The surface this binder covers is made mostly of loops: a nonpolar patch of two valines and a phenylalanine, bordered by exposed backbone and acidic side chains. It belongs to a bacterial DUF2442 domain-containing protein, and the binder is a nanobody.

Target sequence: MMLPRINGVRHLHDYVLHLIFANGEEADLDLAGRVRGRGGVFKPLEDIAFFAQVAVDPEAHTLVWPNGVDLDPDGLYSEATGTPLPIPTV

Starting nanobody: EVKLVESGGGLVQPGGSLRLSCAASGSSFSRLLMGWYRQTPGKQRDLVADIAFNGVTNYGDSVKGRFTISRDNTKNTVYLQMNSLKPEDTAVYYCYGYRGRGGEYWGQGTQVTVSS

Predicted structure:
């Protein structure tokens, strides 16, 4: 079962984004830990100008960058709100 | 569960060409970010090229202009055409897949050796 999907995003500064979720909740989330030091396909996200180009993917309803990197929306909601992740069904 | 199966590695002389292929199979997926990393002994894996489902590509500086990544979305297969190969391109090449909900996927690696 999905947690609330991402409805909107705005870059605030550095790696901090303001997120608007489909249930009306809003939160500021620092994504430095998800992007810095990972290298590879995540390397462009370390550049703040590139990071600021984040958008909401209209099909996946999560954050996506111009190079196609996206993030798990359940993880974003859980981190933003403190809500535990659902127990996965195998 | 996604499995990545690589082919096309081998030995080639400097200036030569090789074409790598990687097919993704397993669980239903679409919009997987696909690509290639390479690794030499004692070093971290370095991104060679990646391609988003919508065709947007990215290349490492050392291969730009010489390598071309492409994909066939009906087969979930990515290709790496490697031209003008140099000895410094010698490495194990790993197919790579990524989707935020599923995480990272890696192939077993294929050796590319560029030597006279």
């Amino acid at each position: 079962m999905m947690l609330p999907r991402i409805n909107g995003v705005r870059h605030l500064h550095d790696y901090v984004l303001h997120l608007i979720f489909a249930n009306g909740e809003e939160a500021d989330l620092d994504l430095a830990g998800r992007v810095r030091g990972r290298g590879g396909v995540f390397k462009p996200l370390e550049d703040i100008a590139f990071f600021a180009q984040v958008a909401v993917d209209p099909e996946a309803h999560t954050l996506v960058w111009p190079n196609g990197v996206d993030l798990d929306p359940d993880g974003l909601y859980s981190e933003a709100t403190g809500t535990p992740l659902p127990i996965p069904t195998v | 569960e996604v499995k990545l199966v690589e082919s096309g590695g081998g030995l080639v002389q400097p200036g030569g060409s090789l074409r790598l292929s990687c097919a993704a199979s397993g669980s239903s997926f679409s919009r997987l970010l696909m690509g290639w990393y390479r690794q030499t002994p004692g070093k971290q894996r370095d991104l060679v090229a990646d391609i988003a489902f919508n065709g947007v590509t990215n290349y490492g500086d050392s291969v730009k202009g010489r390598f071309t990544i492409s994909r066939d979305n009906t087969k979930n297969t990515v290709y790496l055409q490697m031209n003008s190969l140099k000895p410094e391109d010698t490495a194990v090449y790993y197919c790579y897949g990524y989707r935020g909900r599923g995480g990272e996927y890696w192939g077993q690696g294929t050796q590319v050796t560029v030597s006279s």

Every structure and binding effect described here is computed, not measured. Residues are numbered sequentially along each chain, not by an antibody scheme.

In the starting model, the binder's Leu33, Tyr37, Leu47, Asp50 and Tyr96 surround target Val41, while its CDR3 loop runs past target Asp70. Edited residues are always the binder's. Each mutant is made from and compared with the current lead, the best design so far, initially the starting nanobody.

Do Tyr98Leu and Glu104Asp reduce the binder's hold? In CDR3, Tyr98 rests against target Phe42, Val69 and Asp70 and hydrogen-bonds to the Asp70 backbone. Glu104 grazes target Arg38 and Phe42.

Result: Yes, the predicted hold is greatly reduced, and no reliable pose emerges. Leucine cannot make tyrosine's side-chain hydrogen bond, though either edit could be responsible.

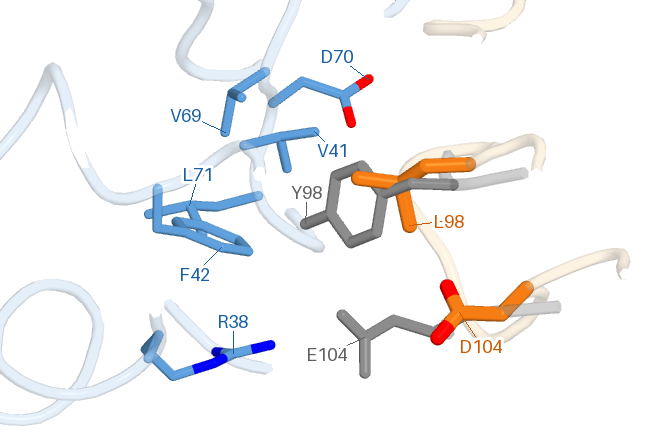
Tyr98Leu and Glu104Asp near target Phe42 and Asp70, with old side chains gray, new ones orange and target residues blue. Dashes in these pictures mark polar contacts in a single prediction; some don't hold up in repeat predictions, and the text doesn't count them.

Would Gly100Arg strengthen the grip? Gly100, in CDR3, hydrogen-bonds through its backbone to target Asp70.

Result: No, the modelled grip is far weaker, with no dependable pose. Despite the acidic surface nearby, glycine's flexibility may matter more than added positive charge.

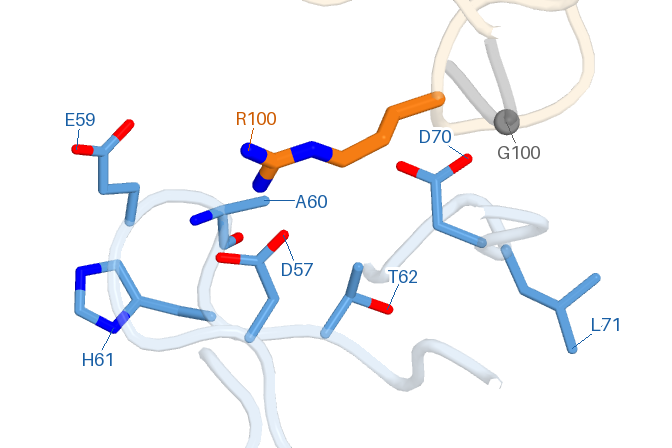
Gly100Arg overlaid on the earlier pose, near target Glu59 and Asp70.

Does Gly100Val undermine what the current lead does well? It puts a small, branched side chain on the residue bonded to target Asp70.

Result: Yes, predicted binding suffers badly. The pose is again uncertain, suggesting a problem beyond arginine's length or charge.

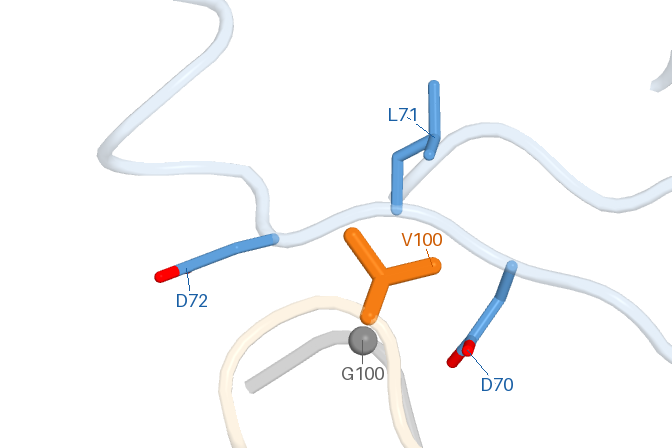
Gly100Val overlaid on the earlier pose, near target Asp70 and Leu71.

Does Arg99Ile loosen the hold? Arg99, in CDR3, forms a salt bridge with target Asp70.

Result: Yes, the computed hold is much looser, and the binder cannot be placed reliably. Losing the charge pair is a plausible cause.

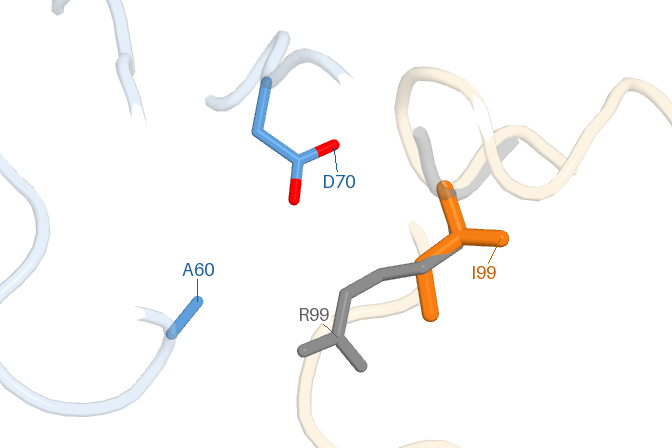
Arg99Ile overlaid on the earlier pose, near target Ala60 and Asp70.

Would Leu33Tyr and Asp50Arg tighten the grip? Leu33 in CDR1 lies against target Val41 and Val69, and Asp50 in CDR2 also meets Val41.

Result: No, the predicted grip weakens sharply, leaving no trustworthy pose. Two larger side chains may crowd target Val41.

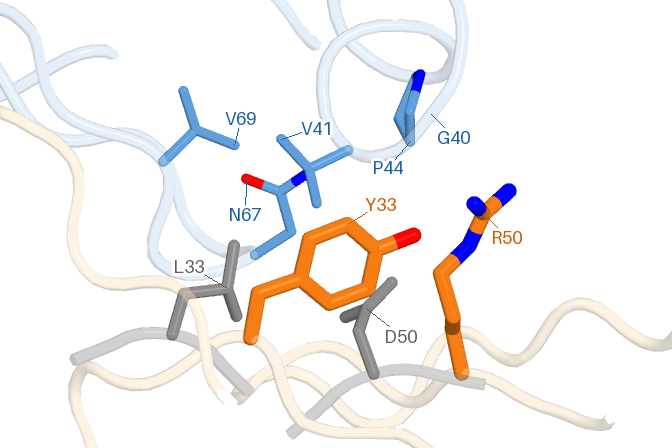
Leu33Tyr and Asp50Arg near target Val41 and Val69.

Do Gly100Thr and Glu104Trp set the current lead back? Gly100 bonds to target Asp70, while Glu104 skims target Arg38 and Phe42.

Result: Yes, expected binding falls far behind, without a settled pose. Replacing glycine could suffice, so tryptophan's effect is unknown.

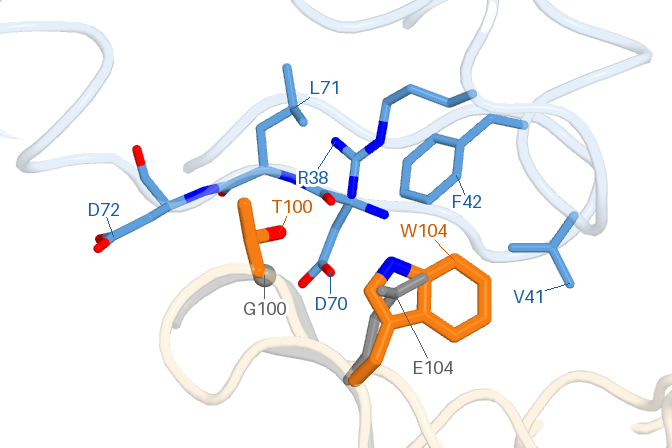
Gly100Thr and Glu104Trp overlaid on the earlier pose, near target Phe42 and Asp70.

Do Val56Leu and Gly103Arg reduce the hold? Val56 in CDR2 brushes target Pro66 and Asn67, while Gly103 in CDR3 has no consistent partner.

Result: Yes, the modelled hold drops steeply, and no clear pose remains. The sparse original contacts do not explain this.

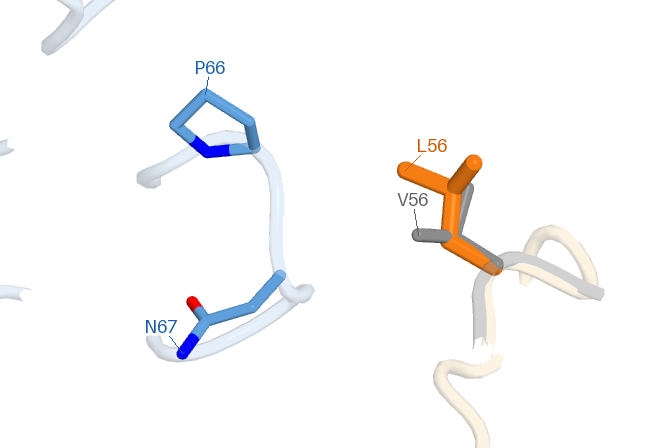
Val56Leu overlaid on the earlier pose, near target Pro66 and Asn67.

Would Arg99Tyr and Gly100Tyr strengthen binding? Both original residues engage target Asp70, by salt bridge and backbone hydrogen bond respectively.

Result: No, predicted binding is far weaker, with the pose unresolved. The pair removes both a charge and a flexible residue, and either loss may matter.

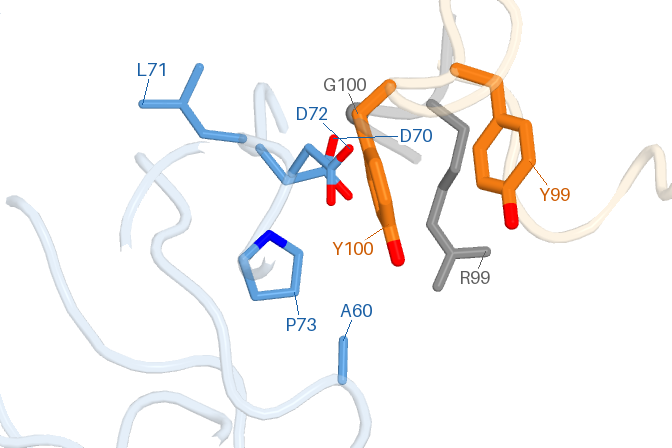
Arg99Tyr and Gly100Tyr near target Asp70 and Pro73.

Do Arg99Lys and Gly100Glu undermine the current lead? They replace the same two partners of target Asp70.

Result: Yes, severely in the prediction, which offers no reliable pose. Lysine keeps the positive charge, so glutamate near an acidic surface is the likelier culprit, though neither edit is tested alone.

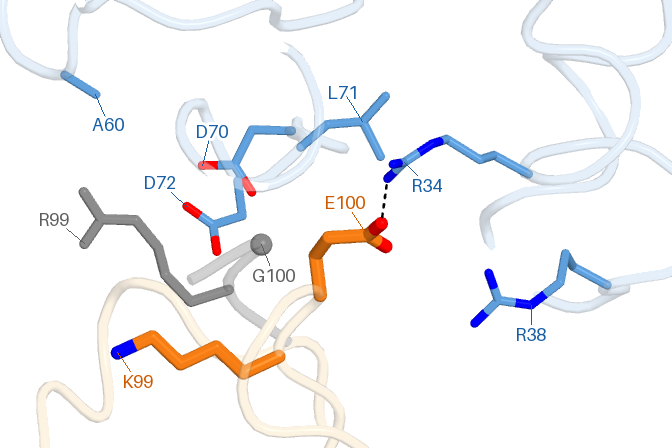
Arg99Lys and Gly100Glu near target Asp70 and Asp72.

Does Gly100Asp weaken the hold? It adds a short acidic side chain where the binder's backbone meets target Asp70.

Result: Yes, the computed hold is much weaker. The binder adopts a different pose, with Asp100 lying against target Arg34 in a salt bridge. That new pairing apparently cannot make up for the original arrangement.

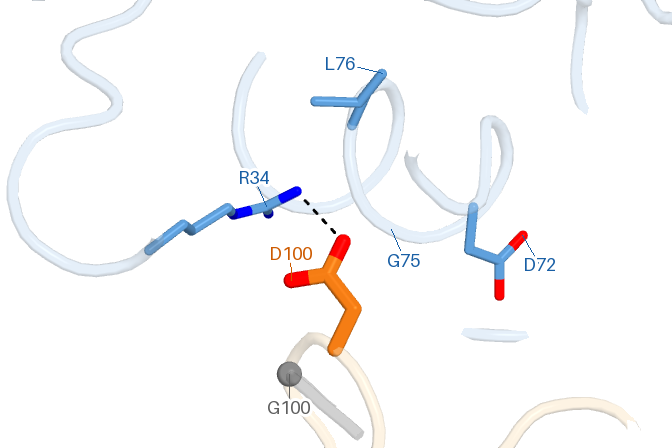
Gly100Asp near target Arg34, with the earlier binder overlaid on the new pose.

Would Tyr98Val and Arg101Tyr improve the grip? Tyr98 covers target Phe42, Val69 and Asp70. Arg101, also in CDR3, touches target Pro73 and forms salt bridges with target Asp72 and Asp74.

Result: No, the expected grip is far poorer, with no convincing pose. Lost aromatic packing and lost charge pairs could both contribute.

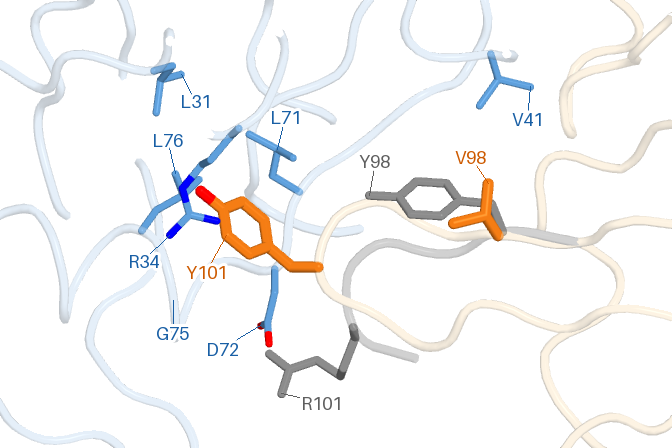
Tyr98Val and Arg101Tyr overlaid on the earlier pose, near target Val41 and Asp72.

Does Asp50Ala undermine what the current lead does well? Asp50 presses against target Val41.

Result: No, it builds on it, improving predicted binding, and this mutant becomes the current lead. Ala50 only grazes target Val41, so the gain probably comes from no longer burying a charge against a nonpolar side chain. That would also fit the earlier loss with arginine here.

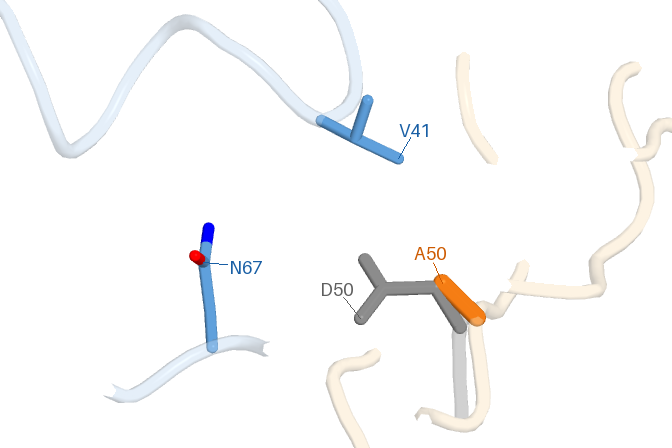
Asp50Ala near target Val41 and Asn67.

Do Tyr98Arg and Glu104Gly reduce the hold? Tyr98 spans target Phe42, Val69 and Asp70, while Glu104 lightly touches target Arg38 and Phe42.

Result: Yes, the modelled hold is greatly reduced and the pose uncertain. Arginine probably suits the nonpolar patch poorly, although Glu104Gly may contribute.

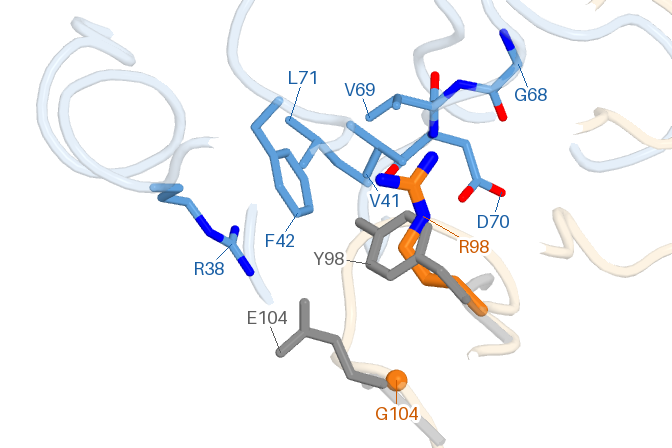
Tyr98Arg and Glu104Gly overlaid on the earlier pose, near target Phe42 and Val69.

Would Gly100Val and Glu104Gln strengthen the grip? Gly100 still bonds to target Asp70, and Glu104 just reaches target Arg38 and Phe42.

Result: No, the predicted grip is far weaker, with no dependable pose. Gly100Val was already costly alone and may account for this.

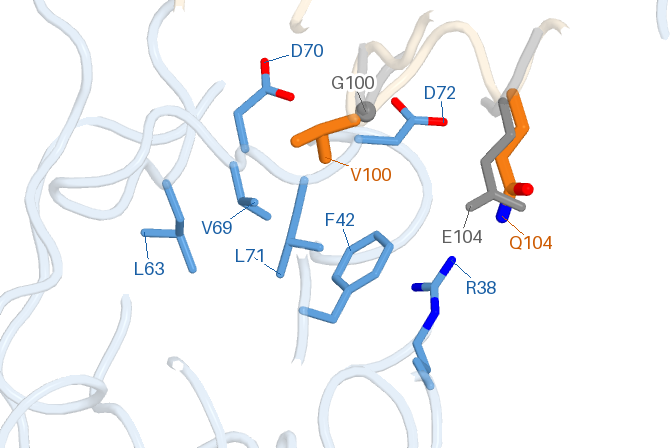
Gly100Val and Glu104Gln overlaid on the earlier pose, near target Phe42 and Asp70.

Do Phe53Gln and Arg101Ser set the current lead back? Phe53 in CDR2 brushes target Asp57. Arg101 here touches target Pro73 and pairs with target Asp74, but also sits near the target's positively charged Arg5.

Result: No, computed binding improves, and both edits join Asp50Ala in the current lead. Gln53 hydrogen-bonds to the backbone of target Gly68, while Ser101 skims target Asp72. Binder Arg31 loses its salt bridges to target Asp57 and Glu59. The new bond, relief of charge repulsion, or both may outweigh the lost pairings.

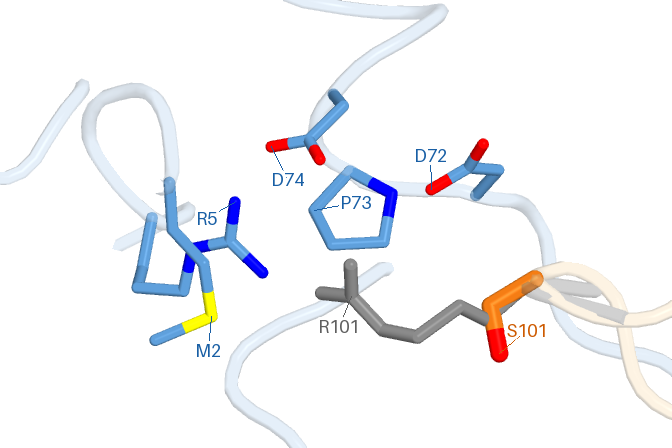
Arg101Ser near target Arg5, Asp72 and Asp74.

Do Tyr98Leu and Gly100Phe loosen the hold? Tyr98 rests on target Phe42 and Val69, and both original residues hydrogen-bond to target Asp70.

Result: Yes, the expected hold is much looser. Leu98 keeps the packing but loses the hydrogen bond, while Phe100 keeps its backbone bond and adds contact with target Leu71, Asp72 and Pro73. Binder Leu33 loses its packing against target Val41, so the added contact may come at the expense of the central fit.

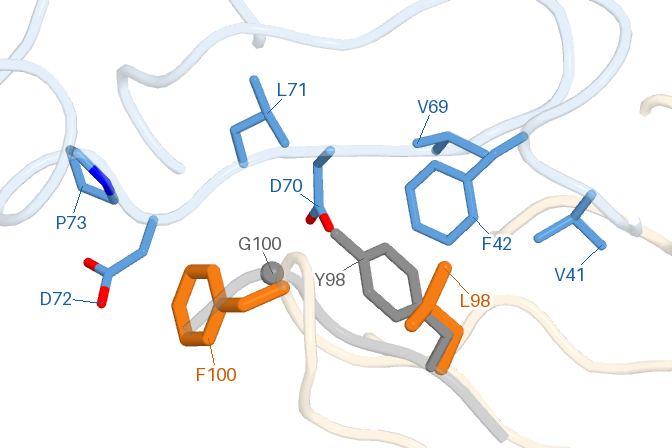
Tyr98Leu and Gly100Phe near target Phe42, Asp70 and Pro73.

Would Tyr98Ile and Gly100Asp tighten the grip? These edits replace the same two hydrogen-bond partners of target Asp70.

Result: No, the modelled grip weakens sharply, with no clear pose. Aspartate was harmful alone, and losing tyrosine's hydroxyl may add to the cost.

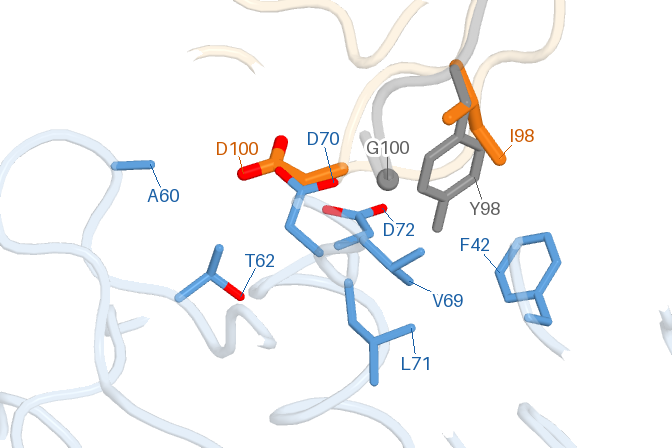
Tyr98Ile and Gly100Asp overlaid on the earlier pose, near target Val69 and Asp70.

Does Glu104Gln alone undermine the current lead? Glu104 makes only glancing contact with target Phe42.

Result: Yes, predicted binding is weaker, so the edit is dropped. Gln104 makes the same light contact. The negative charge may matter, but the contacts do not show why.

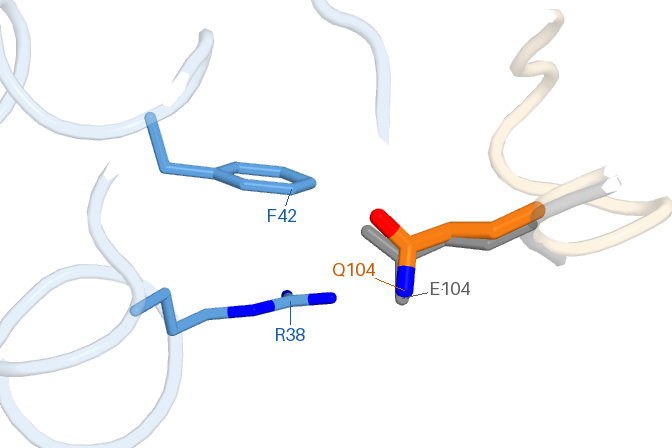
Glu104Gln near target Arg38 and Phe42.

Do Ala52Met and Tyr96His reduce the hold? Ala52 in CDR2 grazes target Asn67 and Gly68, and Tyr96 in CDR3 leans on target Val41.

Result: Yes, the computed hold falls steeply, leaving no reliable pose. Methionine may crowd the target loop, or histidine may cover the valine less well.

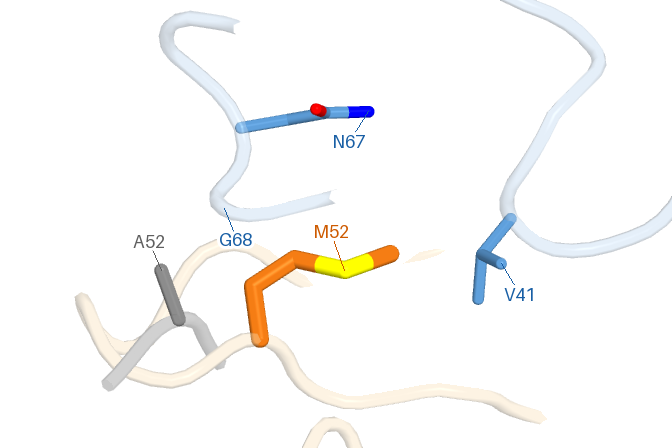
Ala52Met near target Val41, Asn67 and Gly68.

The best design overall carries Asp50Ala, Phe53Gln and Arg101Ser. Its interface is modelled with confidence, and it is predicted to bind far better than the starting nanobody.

Final sequence: EVKLVESGGGLVQPGGSLRLSCAASGSSFSRLLMGWYRQTPGKQRDLVAAIAQNGVTNYGDSVKGRFTISRDNTKNTVYLQMNSLKPEDTAVYYCYGYRGSGGEYWGQGTQVTVSS

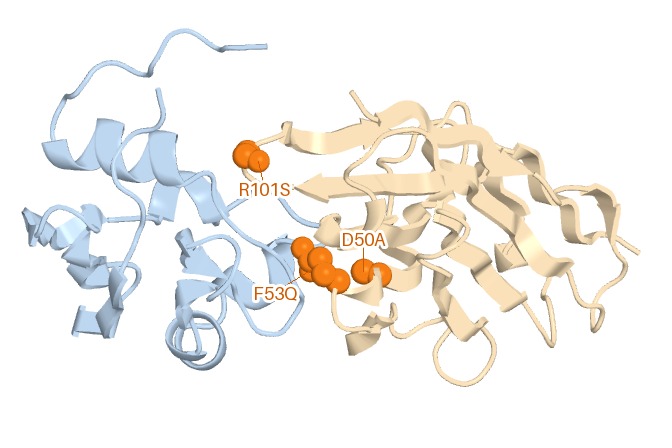
The final complex, with the target pale blue, the binder pale orange and the changed side chains as orange spheres.

The predictions favor uncharged, largely nonpolar surroundings for target Val41: binder Leu33, Tyr37, Leu47 and Tyr96, with a small alanine at position 50. They also favor side chains that hydrogen-bond to the target's backbone, as binder Tyr37 does at Val41, Tyr98 at Asp70 and Gln53 at Gly68. The benefit of Gln53 cannot be separated from that of the small, neutral Ser101.

In CDR3, the models prefer tyrosine at 98, glycine at 100 and the original Arg99 and Glu104, although Tyr98 is only ever replaced alongside another edit. They disfavor every side chain tried at 100 and suggest avoiding extra bulk or charge around target Val41. Salt bridges at the rim appear more expendable than this close nonpolar fit and its backbone hydrogen bonds.